# Substitutions in a nanobody designed against YhbY

The starting design is a 112-residue nanobody (VHH) modelled against the ribosome assembly RNA-binding protein YhbY from Eisenbacteria bacterium.

Target: MTDSASAAPNRFGLTGKDKRHLRSLGNQMRPAVMIGQEGLTDAVFRAIDQAHRGNELIKLKILEPGDVDRKAIARELDDRSDSQVVGMVGGTILLYRRKKEPKILLPSKDVE

Starting nanobody: EVQLVESGGGLVQAGGSLRLSCVASGITISSKQMAWYRQPPGNERDWVATIYKSSTRYADSVKGRFTVSRDNAKNTLYLQMNSLEPEDTATYYCWDWNNRIWGQGTLVTVSS

A model of the two together, with the target as the first chain:
């Protein structure tokens, strides 16, 4: 009777160290994608894919954060995108998508 | 104040070698994710190499020819460039991923 439904999985096998590292790199990043009052539209997902073409780590900004449930947006990004949420501060969300040739070295995967 | 200052650029014949330096002040680079980028004339800035702790990764176009390293005692990042080709002609920049700071760049010209 084991149900194998996966909640927001750790898509890229990131450790706590990896996430802290990525958050530190993303702290001063400028947002690449804006999320409006309509939330995660198909246009937003296409913009996310475009932003990731050149960047493993991107930042999203919720323009009017009082109008949306930020935790629900984060869960939906984890569920529906090829990316993984690695941080959320105020109205911003940090997304990671590992590439075949990563430019960012991660503590757990690329060091030790 | 955090500064990155590149040096060591110049004119070199194809097949030659050059070593670039990036001296950091106001920060200690030993714990940072550091990178080299280059901007060929009239083109966008391209990633060249990343170093984090003792681990490195290189763009395919420079693998086997370029080596990134650092000297923690001198707080300096290096790029050893061997078997230079005219396509390597560019302004080379040091990048601090954590502080998101560029150096001013150093020009490398490879003549055929």
């Amino acid at each position: 009777m084991t149900d194998s439904a996966s909640a927001a999985p750790n898509r890229f096998g990131l450790t706590g160290k990896d996430k802290r590292h990525l958050r530190s790199l993303g702290n001063q990043m400028r947002p690449a994608v804006m999320i409006g009052q309509e939330g995660l539209t198909d246009a937003v997902f296409r913009a996310i894919d475009q932003a990731h073409r050149g960047n493993e780590l991107i930042k999203l900004k919720i323009l009017e954060p009082g109008d949306v449930d930020r935790k629900a947006i984060a869960r939906e990004l984890d569920d529906r995108s090829d990316s993984q949420v690695v941080g959320m501060v105020g109205g911003t969300i940090l997304l990671y998508r590992r590439k075949k040739e990563p430019k960012i070295l991660l503590p757990s995967k690329d060091v030790e | 104040e955090v500064q990155l200052v590149e040096s060591g650029g110049g004119l070199v014949q194809a097949g030659g070698s050059l070593r670039l330096s990036c001296v950091a002040s106001g920060i200690t680079i030993s714990s940072k994710q550091m990178a080299w980028y280059r901007q060929p004339p009239g083109n966008e800035r391209d990633w060249v190499a990343t170093i984090y702790k003792s681990s490195t990764r290189y763009a395919d176009s420079v693998k086997g020819r370029f080596t990134v390293s650092r000297d923690n005692a001198k707080n300096t990042l290096y790029l050893q460039m061997n078997s230079l080709e005219p396509e390597d002609t560019a302004t080379y920049y040091c990048w601090d991923w954590n502080n998101r700071i560029w150096g001013q760049g150093t020009l490398v010209t490879v003549s055929s």

Numbering runs sequentially along each chain, without an antibody scheme. All structures and binding effects here are computed, and none is measured.

The nanobody lies along the target's C-terminal loop, from Glu101 to Val111. Its Gln33, Thr50, Ser55, Arg57 and Asp60 hydrogen-bond to that loop's backbone, while its Trp47, Tyr52 and Trp97 pack against the target. CDR3 also reaches target Ser24, Gln28 and Met29. Substitutions are always in the nanobody, and each mutant is built on and compared with the working design, the best so far.

## 1. Q33N and T50E

This mutant ranks far worse and yields no reliable pose. Gln33 in CDR1 and Thr50 in CDR2 had hydrogen-bonded to the backbone of target Leu105 and Lys103, respectively. Asparagine may fall short, or glutamate may crowd the backbone with a charge.

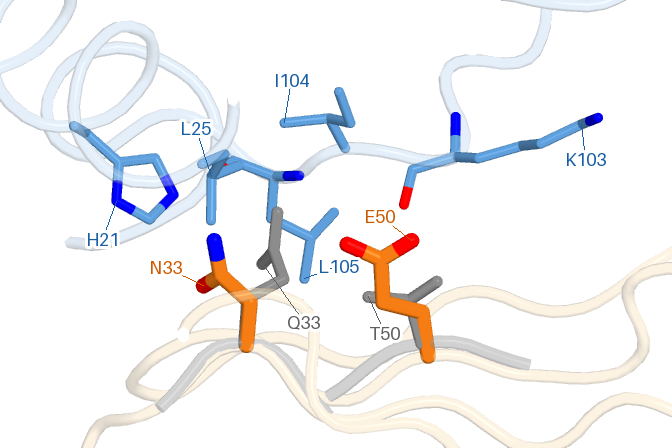
Q33N and T50E overlaid on the earlier pose near target His21 and Lys103 to Leu105, with old side chains gray, new ones orange and target residues blue. Each close-up shows one of several predicted models, with close polar atoms joined by dashes; the text follows the consensus of the predictions, so the two can differ.

## 2. T50I and R100V

Computed binding goes down. Ile50 packs against target Lys103 and Leu105 but has no hydroxyl for the backbone bond, although the nanobody's Gln33 picks up a bond to Lys103. In CDR3, Val100 touches target Arg30, leaving Gln28 and Met29, where arginine lay. Either change could be responsible.

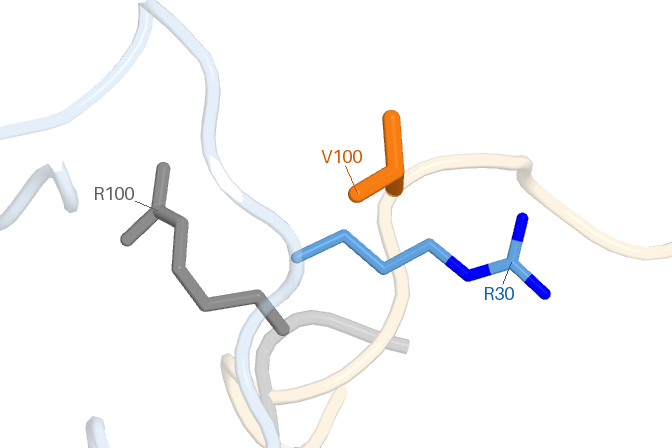
R100V near target Arg30, with the old nanobody overlaid on the new pose.

## 3. I51A and K53L

The pair is predicted to boost binding, and both CDR2 substitutions enter the working design. Position 51 only grazes target Leu105 before and after, and position 53 stays against target Val111. Leucine plausibly suits that hydrophobic neighbor better than lysine does, but its effect cannot be separated from alanine's.

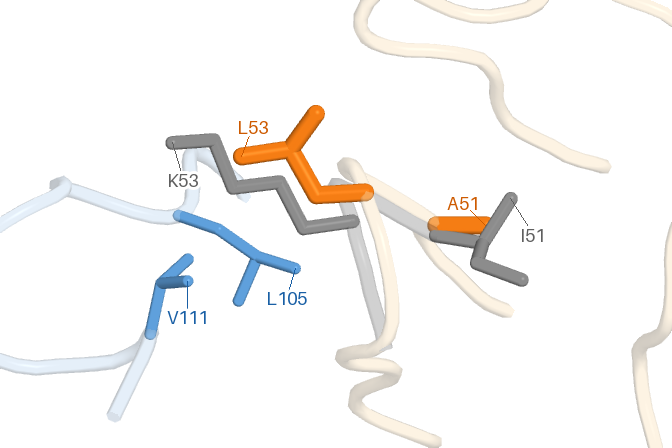
K53L and I51A with target Leu105 and Val111.

## 4. K32A and T50S

This mutant ranks better and becomes the working design. Position 32 in CDR1 has no lasting target contact in either form. Ser50 keeps the bond to target Lys103's backbone and the packing on Leu105, so threonine's methyl appears dispensable. Elsewhere, Gln33 stops packing on target His21, and Tyr52 on target Val111. The contacts do not explain the improvement.

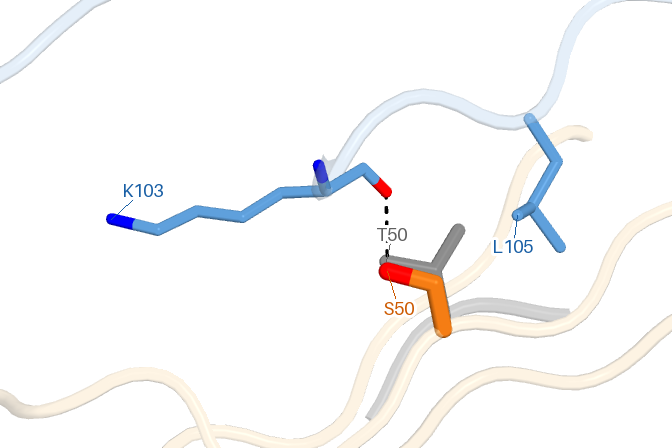
T50S beside target Lys103 and Leu105.

## 5. Y52T and L53M

The result is a large predicted loss, without a dependable pose. In the working design, Tyr52 of CDR2 hydrogen-bonds to target His21 and packs against His21, Leu105 and Pro107. Threonine is probably too small to span them, though exchanging Leu53 for methionine beside target Val111 may also contribute.

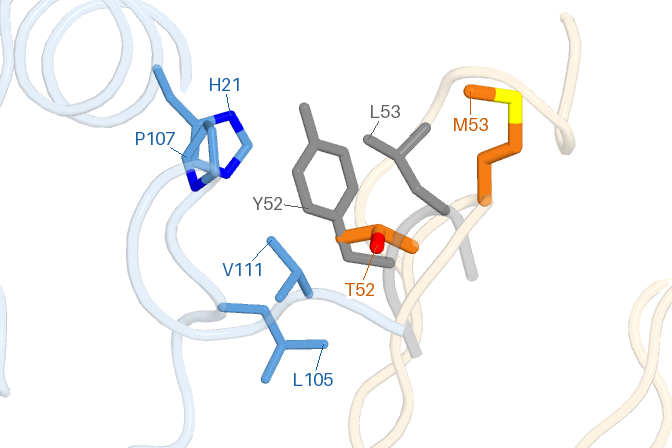
Y52T and L53M with target His21, Leu105, Pro107 and Val111.

## 6. L53V and R100D

Computed binding drops sharply, and the complex cannot be placed with confidence. Valine shortens the side chain that met target Val111. Aspartate reverses the charge and shortens the reach of the one lying on target Gln28 and Met29. Both contacts could suffer.

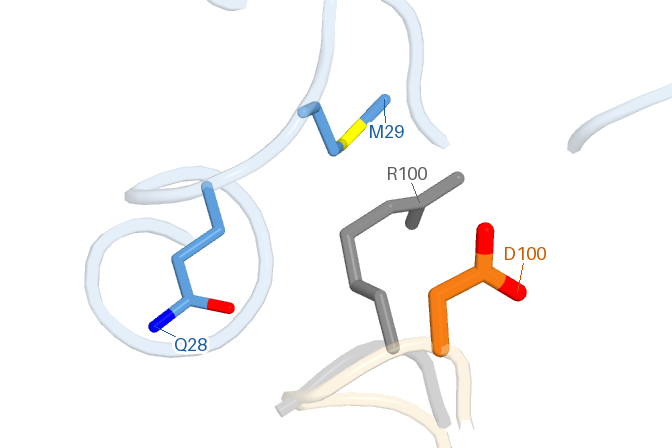
R100D near target Gln28 and Met29.

## 7. S50D and S55W

This mutant ranks far worse, with no trustworthy pose. The two serines had bonded to the backbone of target Lys103 and Asp110, respectively. Aspartate cannot donate a hydrogen bond as a hydroxyl does, and tryptophan may be too bulky so close to the target chain.

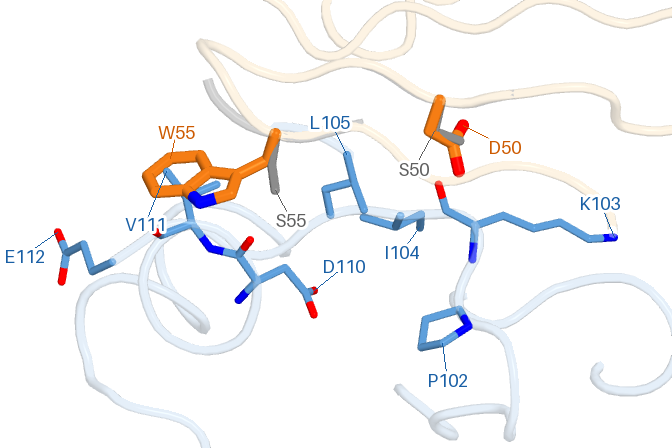
S55W and S50D overlaid on the earlier pose, near target Lys103, Leu105, Asp110 and Val111.

## 8. S50N and L53F

The pair is predicted to diminish binding greatly, and the pose is uncertain. Both side chains grow, one at target Lys103's backbone and the other at target Val111. Crowding at either site is a possible cause.

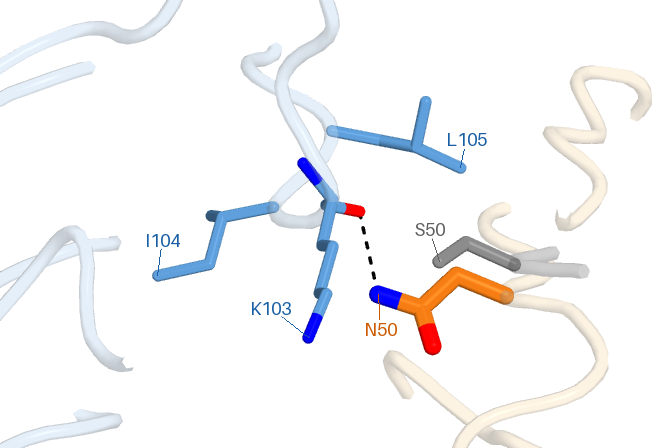
S50N beside target Lys103, Ile104 and Leu105.

## 9. S50N and A51V

Here the predicted loss is large. Asn50 retains the bond to target Lys103's backbone, but packs on Lys103 in place of Leu105. Val51 just brushes target Leu105, as alanine did. Nanobody Gln33 and Trp97 gain contacts with target Lys103, and Asn98 with target Leu25, so extra contacts need not mean a better fit. Two poor mutants now share Asn50, which makes it a suspect.

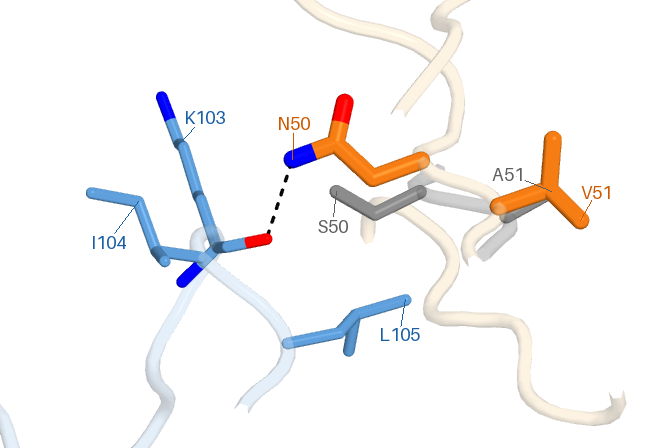
S50N and A51V with target Lys103, Ile104 and Leu105.

## 10. Y52L and L53K

Computed binding falls steeply, and no convincing pose emerges. Leu52 lacks both the ring and the hydroxyl that engaged target His21. Lys53 restores a starting residue that was compatible with a bound pose, which points toward the missing tyrosine as the larger problem.

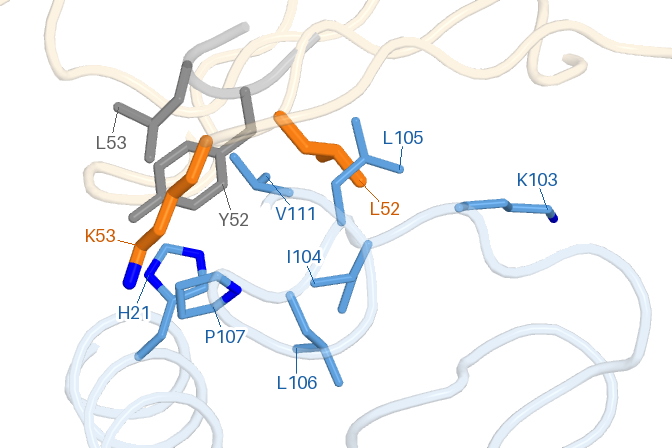
Y52L and L53K overlaid on the earlier pose, near target His21, Leu105, Pro107 and Val111.

## 11. Y52F and W97L

This mutant ranks far worse. Phe52 preserves the ring's packing and adds target Val111, but cannot hydrogen-bond to target His21. In CDR3, Leu97 hardly reaches target Leu25 and Ile104, which tryptophan covered. Nanobody Gln33 also loses its bonds to target His21 and the Leu105 backbone. Lost polar anchors and thinner hydrophobic packing could both matter.

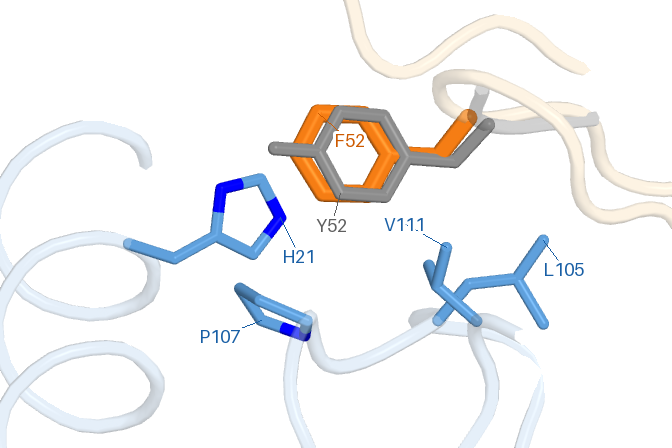
Y52F with target His21, Leu105, Pro107 and Val111.

## 12. S54Y and R100Q

Computed binding is essentially unchanged, so neither substitution is kept. Ser54 in CDR2 only skimmed target Val111, and tyrosine finds no steady partner. Gln100 packs on target Gln28 and Met29 as arginine did, suggesting that a long polar side chain can serve without a positive charge.

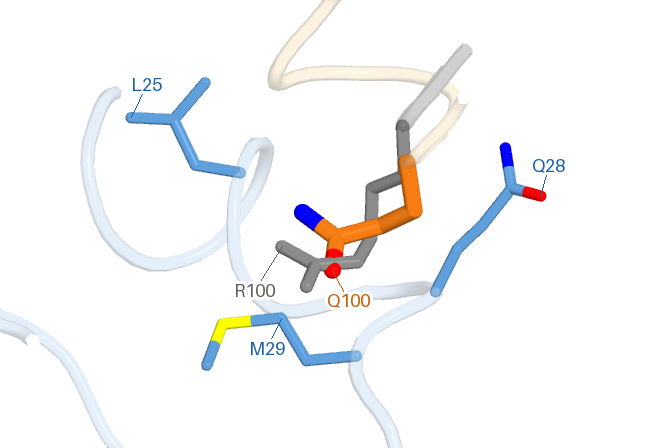
R100Q beside target Leu25, Gln28 and Met29.

## 13. S54R and Y58A

This mutant ranks about level, and the working design stands. The old CDR2 residues barely met target Val111 and Glu101, respectively, and neither replacement holds a contact. Nanobody Ser55 gains a bond to target Glu112's backbone without evident benefit. Both substituted positions appear peripheral.

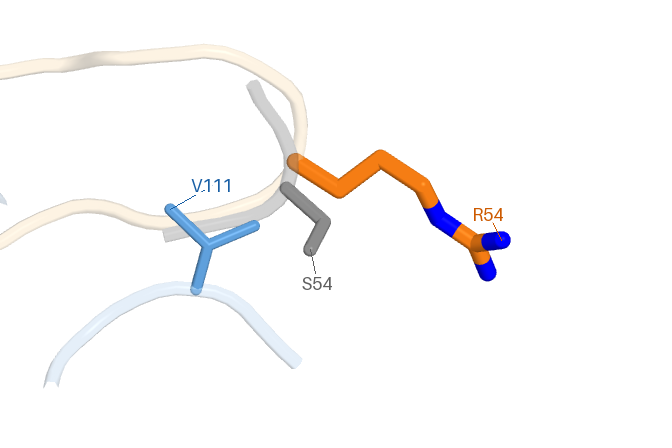
S54R near target Val111.

## 14. Y58D and N98M

The pair brings a predicted gain and joins the working design. In CDR3, Asn98 had only light contact with target Ser24, Leu25 and Gln28, whereas Met98 packs on Ser24. Its flexible side chain may fit the helix surface better. Asp58 remains marginal to target Glu101, while framework Asp60 now packs against that glutamate. Either substitution could supply the gain.

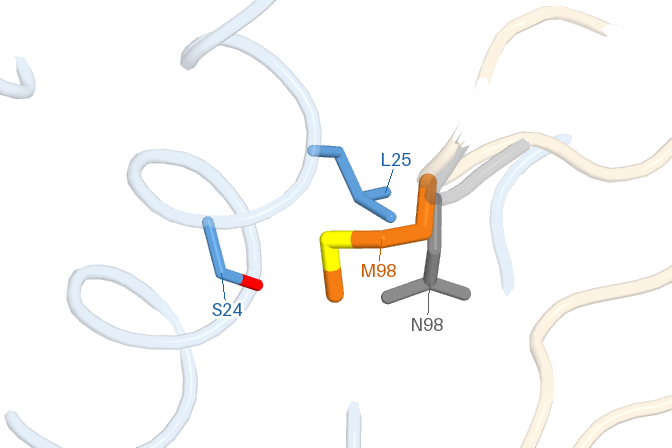
N98M beside target Ser24 and Leu25.

## 15. A51L and S55V

Computed binding goes down a long way. Val55 packs on target Leu105 and Asp110, but gives up serine's bond to the Asp110 backbone and its contact with Val111. Nanobody Asp60 also stops packing on target Glu101. The missing hydroxyl is a plausible cause. Leu51 scarcely touches target Leu105, though its bulk could disturb CDR2 indirectly.

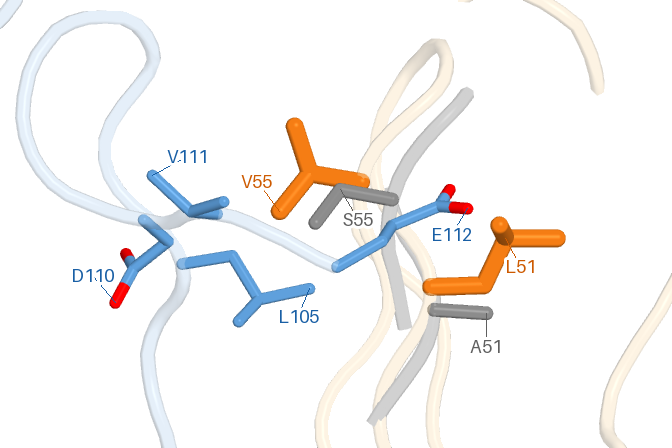
S55V and A51L with target Leu105, Asp110, Val111 and Glu112.

## 16. D58I and R100L

This mutant ranks worse. Ile58 stays at the fringe of target Glu101, and Leu100 still lies on target Gln28 and Met29, but nanobody Met98 loses its packing on target Ser24. Given the result with glutamine, position 100 may prefer a polar tip, although Ile58 could share the blame.

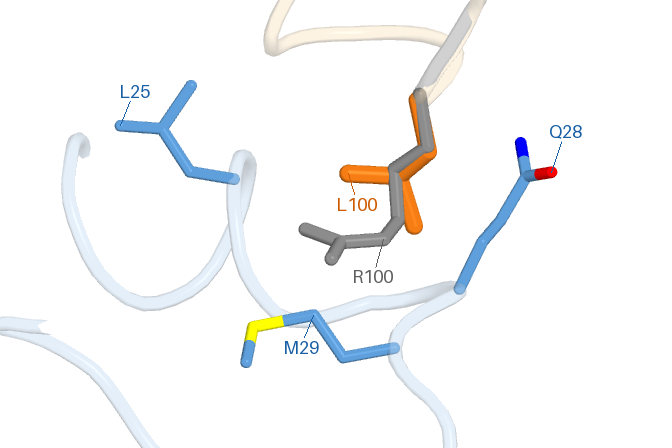
R100L near target Leu25, Gln28 and Met29.

## 17. S54G and R57K

These CDR2 substitutions are predicted to diminish binding. Lys57 keeps the salt bridge to target Asp110 and the packing on Pro102 and Leu105, and avoids the close approach to target Arg98's like charge. However, it loses the bond to Pro102's backbone, which arginine's branched tip can make alongside the salt bridge. Gly54 has no steady contact and may loosen the loop.

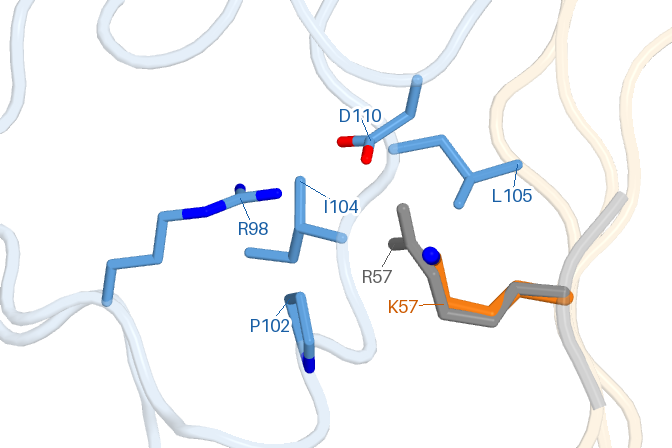
R57K with target Arg98, Pro102, Leu105 and Asp110.

## 18. Y52L and R100Y

The outcome is a large predicted loss, with the pose unresolved. Leu52 removes the tyrosine that engaged target His21, Leu105 and Pro107, while Tyr100 brings a rigid ring to the site beside target Gln28 and Met29. Every mutant lacking Tyr52 ranks far worse, though each carries another substitution too.

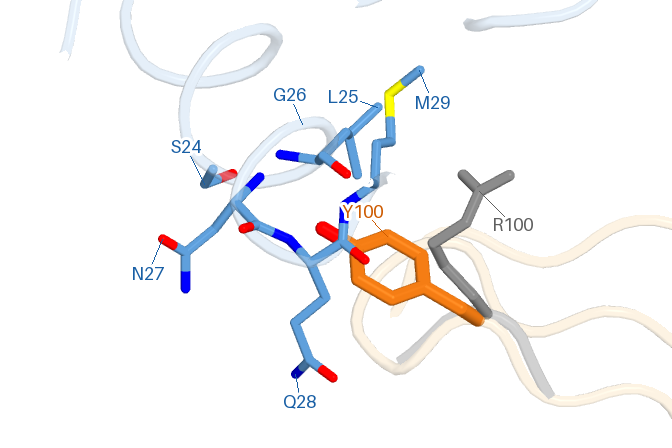
R100Y overlaid on the earlier pose, near target Leu25, Gln28 and Met29.

## What this target favors

The best design is mutant 14, which carries K32A, T50S, I51A, K53L, Y58D and N98M. It ranks far better than the start, and its interface is predicted with confidence.

Final nanobody: EVQLVESGGGLVQAGGSLRLSCVASGITISSAQMAWYRQPPGNERDWVASAYLSSTRDADSVKGRFTVSRDNAKNTLYLQMNSLEPEDTATYYCWDWMNRIWGQGTLVTVSS

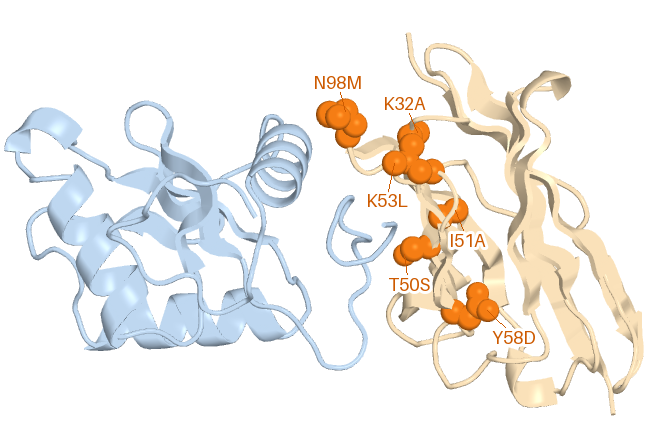
The final complex, with the target pale blue, the nanobody pale orange and side chains that differ from the start as orange spheres.

The predictions favor a binder that hydrogen-bonds along the exposed backbone of the target's C-terminal loop. Small hydroxyl side chains at nanobody positions 50 and 55 suit target Lys103 and Asp110. Gln33 links target His21 with the Leu105 backbone, and Arg57 links the Pro102 backbone with Asp110's charge. Framework Trp47 and Asp60 cover the target's Glu101 end, though neither was varied.

Around those bonds, the favored packing comes from Tyr52 on target His21, Leu105 and Pro107, Trp97 on Leu25 and Ile104, Leu53 on Val111, and Met98 on Ser24. A long polar residue at 100 suits target Gln28 and Met29, and nanobody Asn99 adds a hydrogen bond to Gln28. Alanine is favored at 51, while 54 and 58 appear more tolerant.

Because substitutions came in pairs, these individual preferences are inferences. The predictions argue against losing the hydroxyl at 50 or 55, replacing Tyr52, shrinking Trp97, or putting a hydrophobic or acidic residue at 100.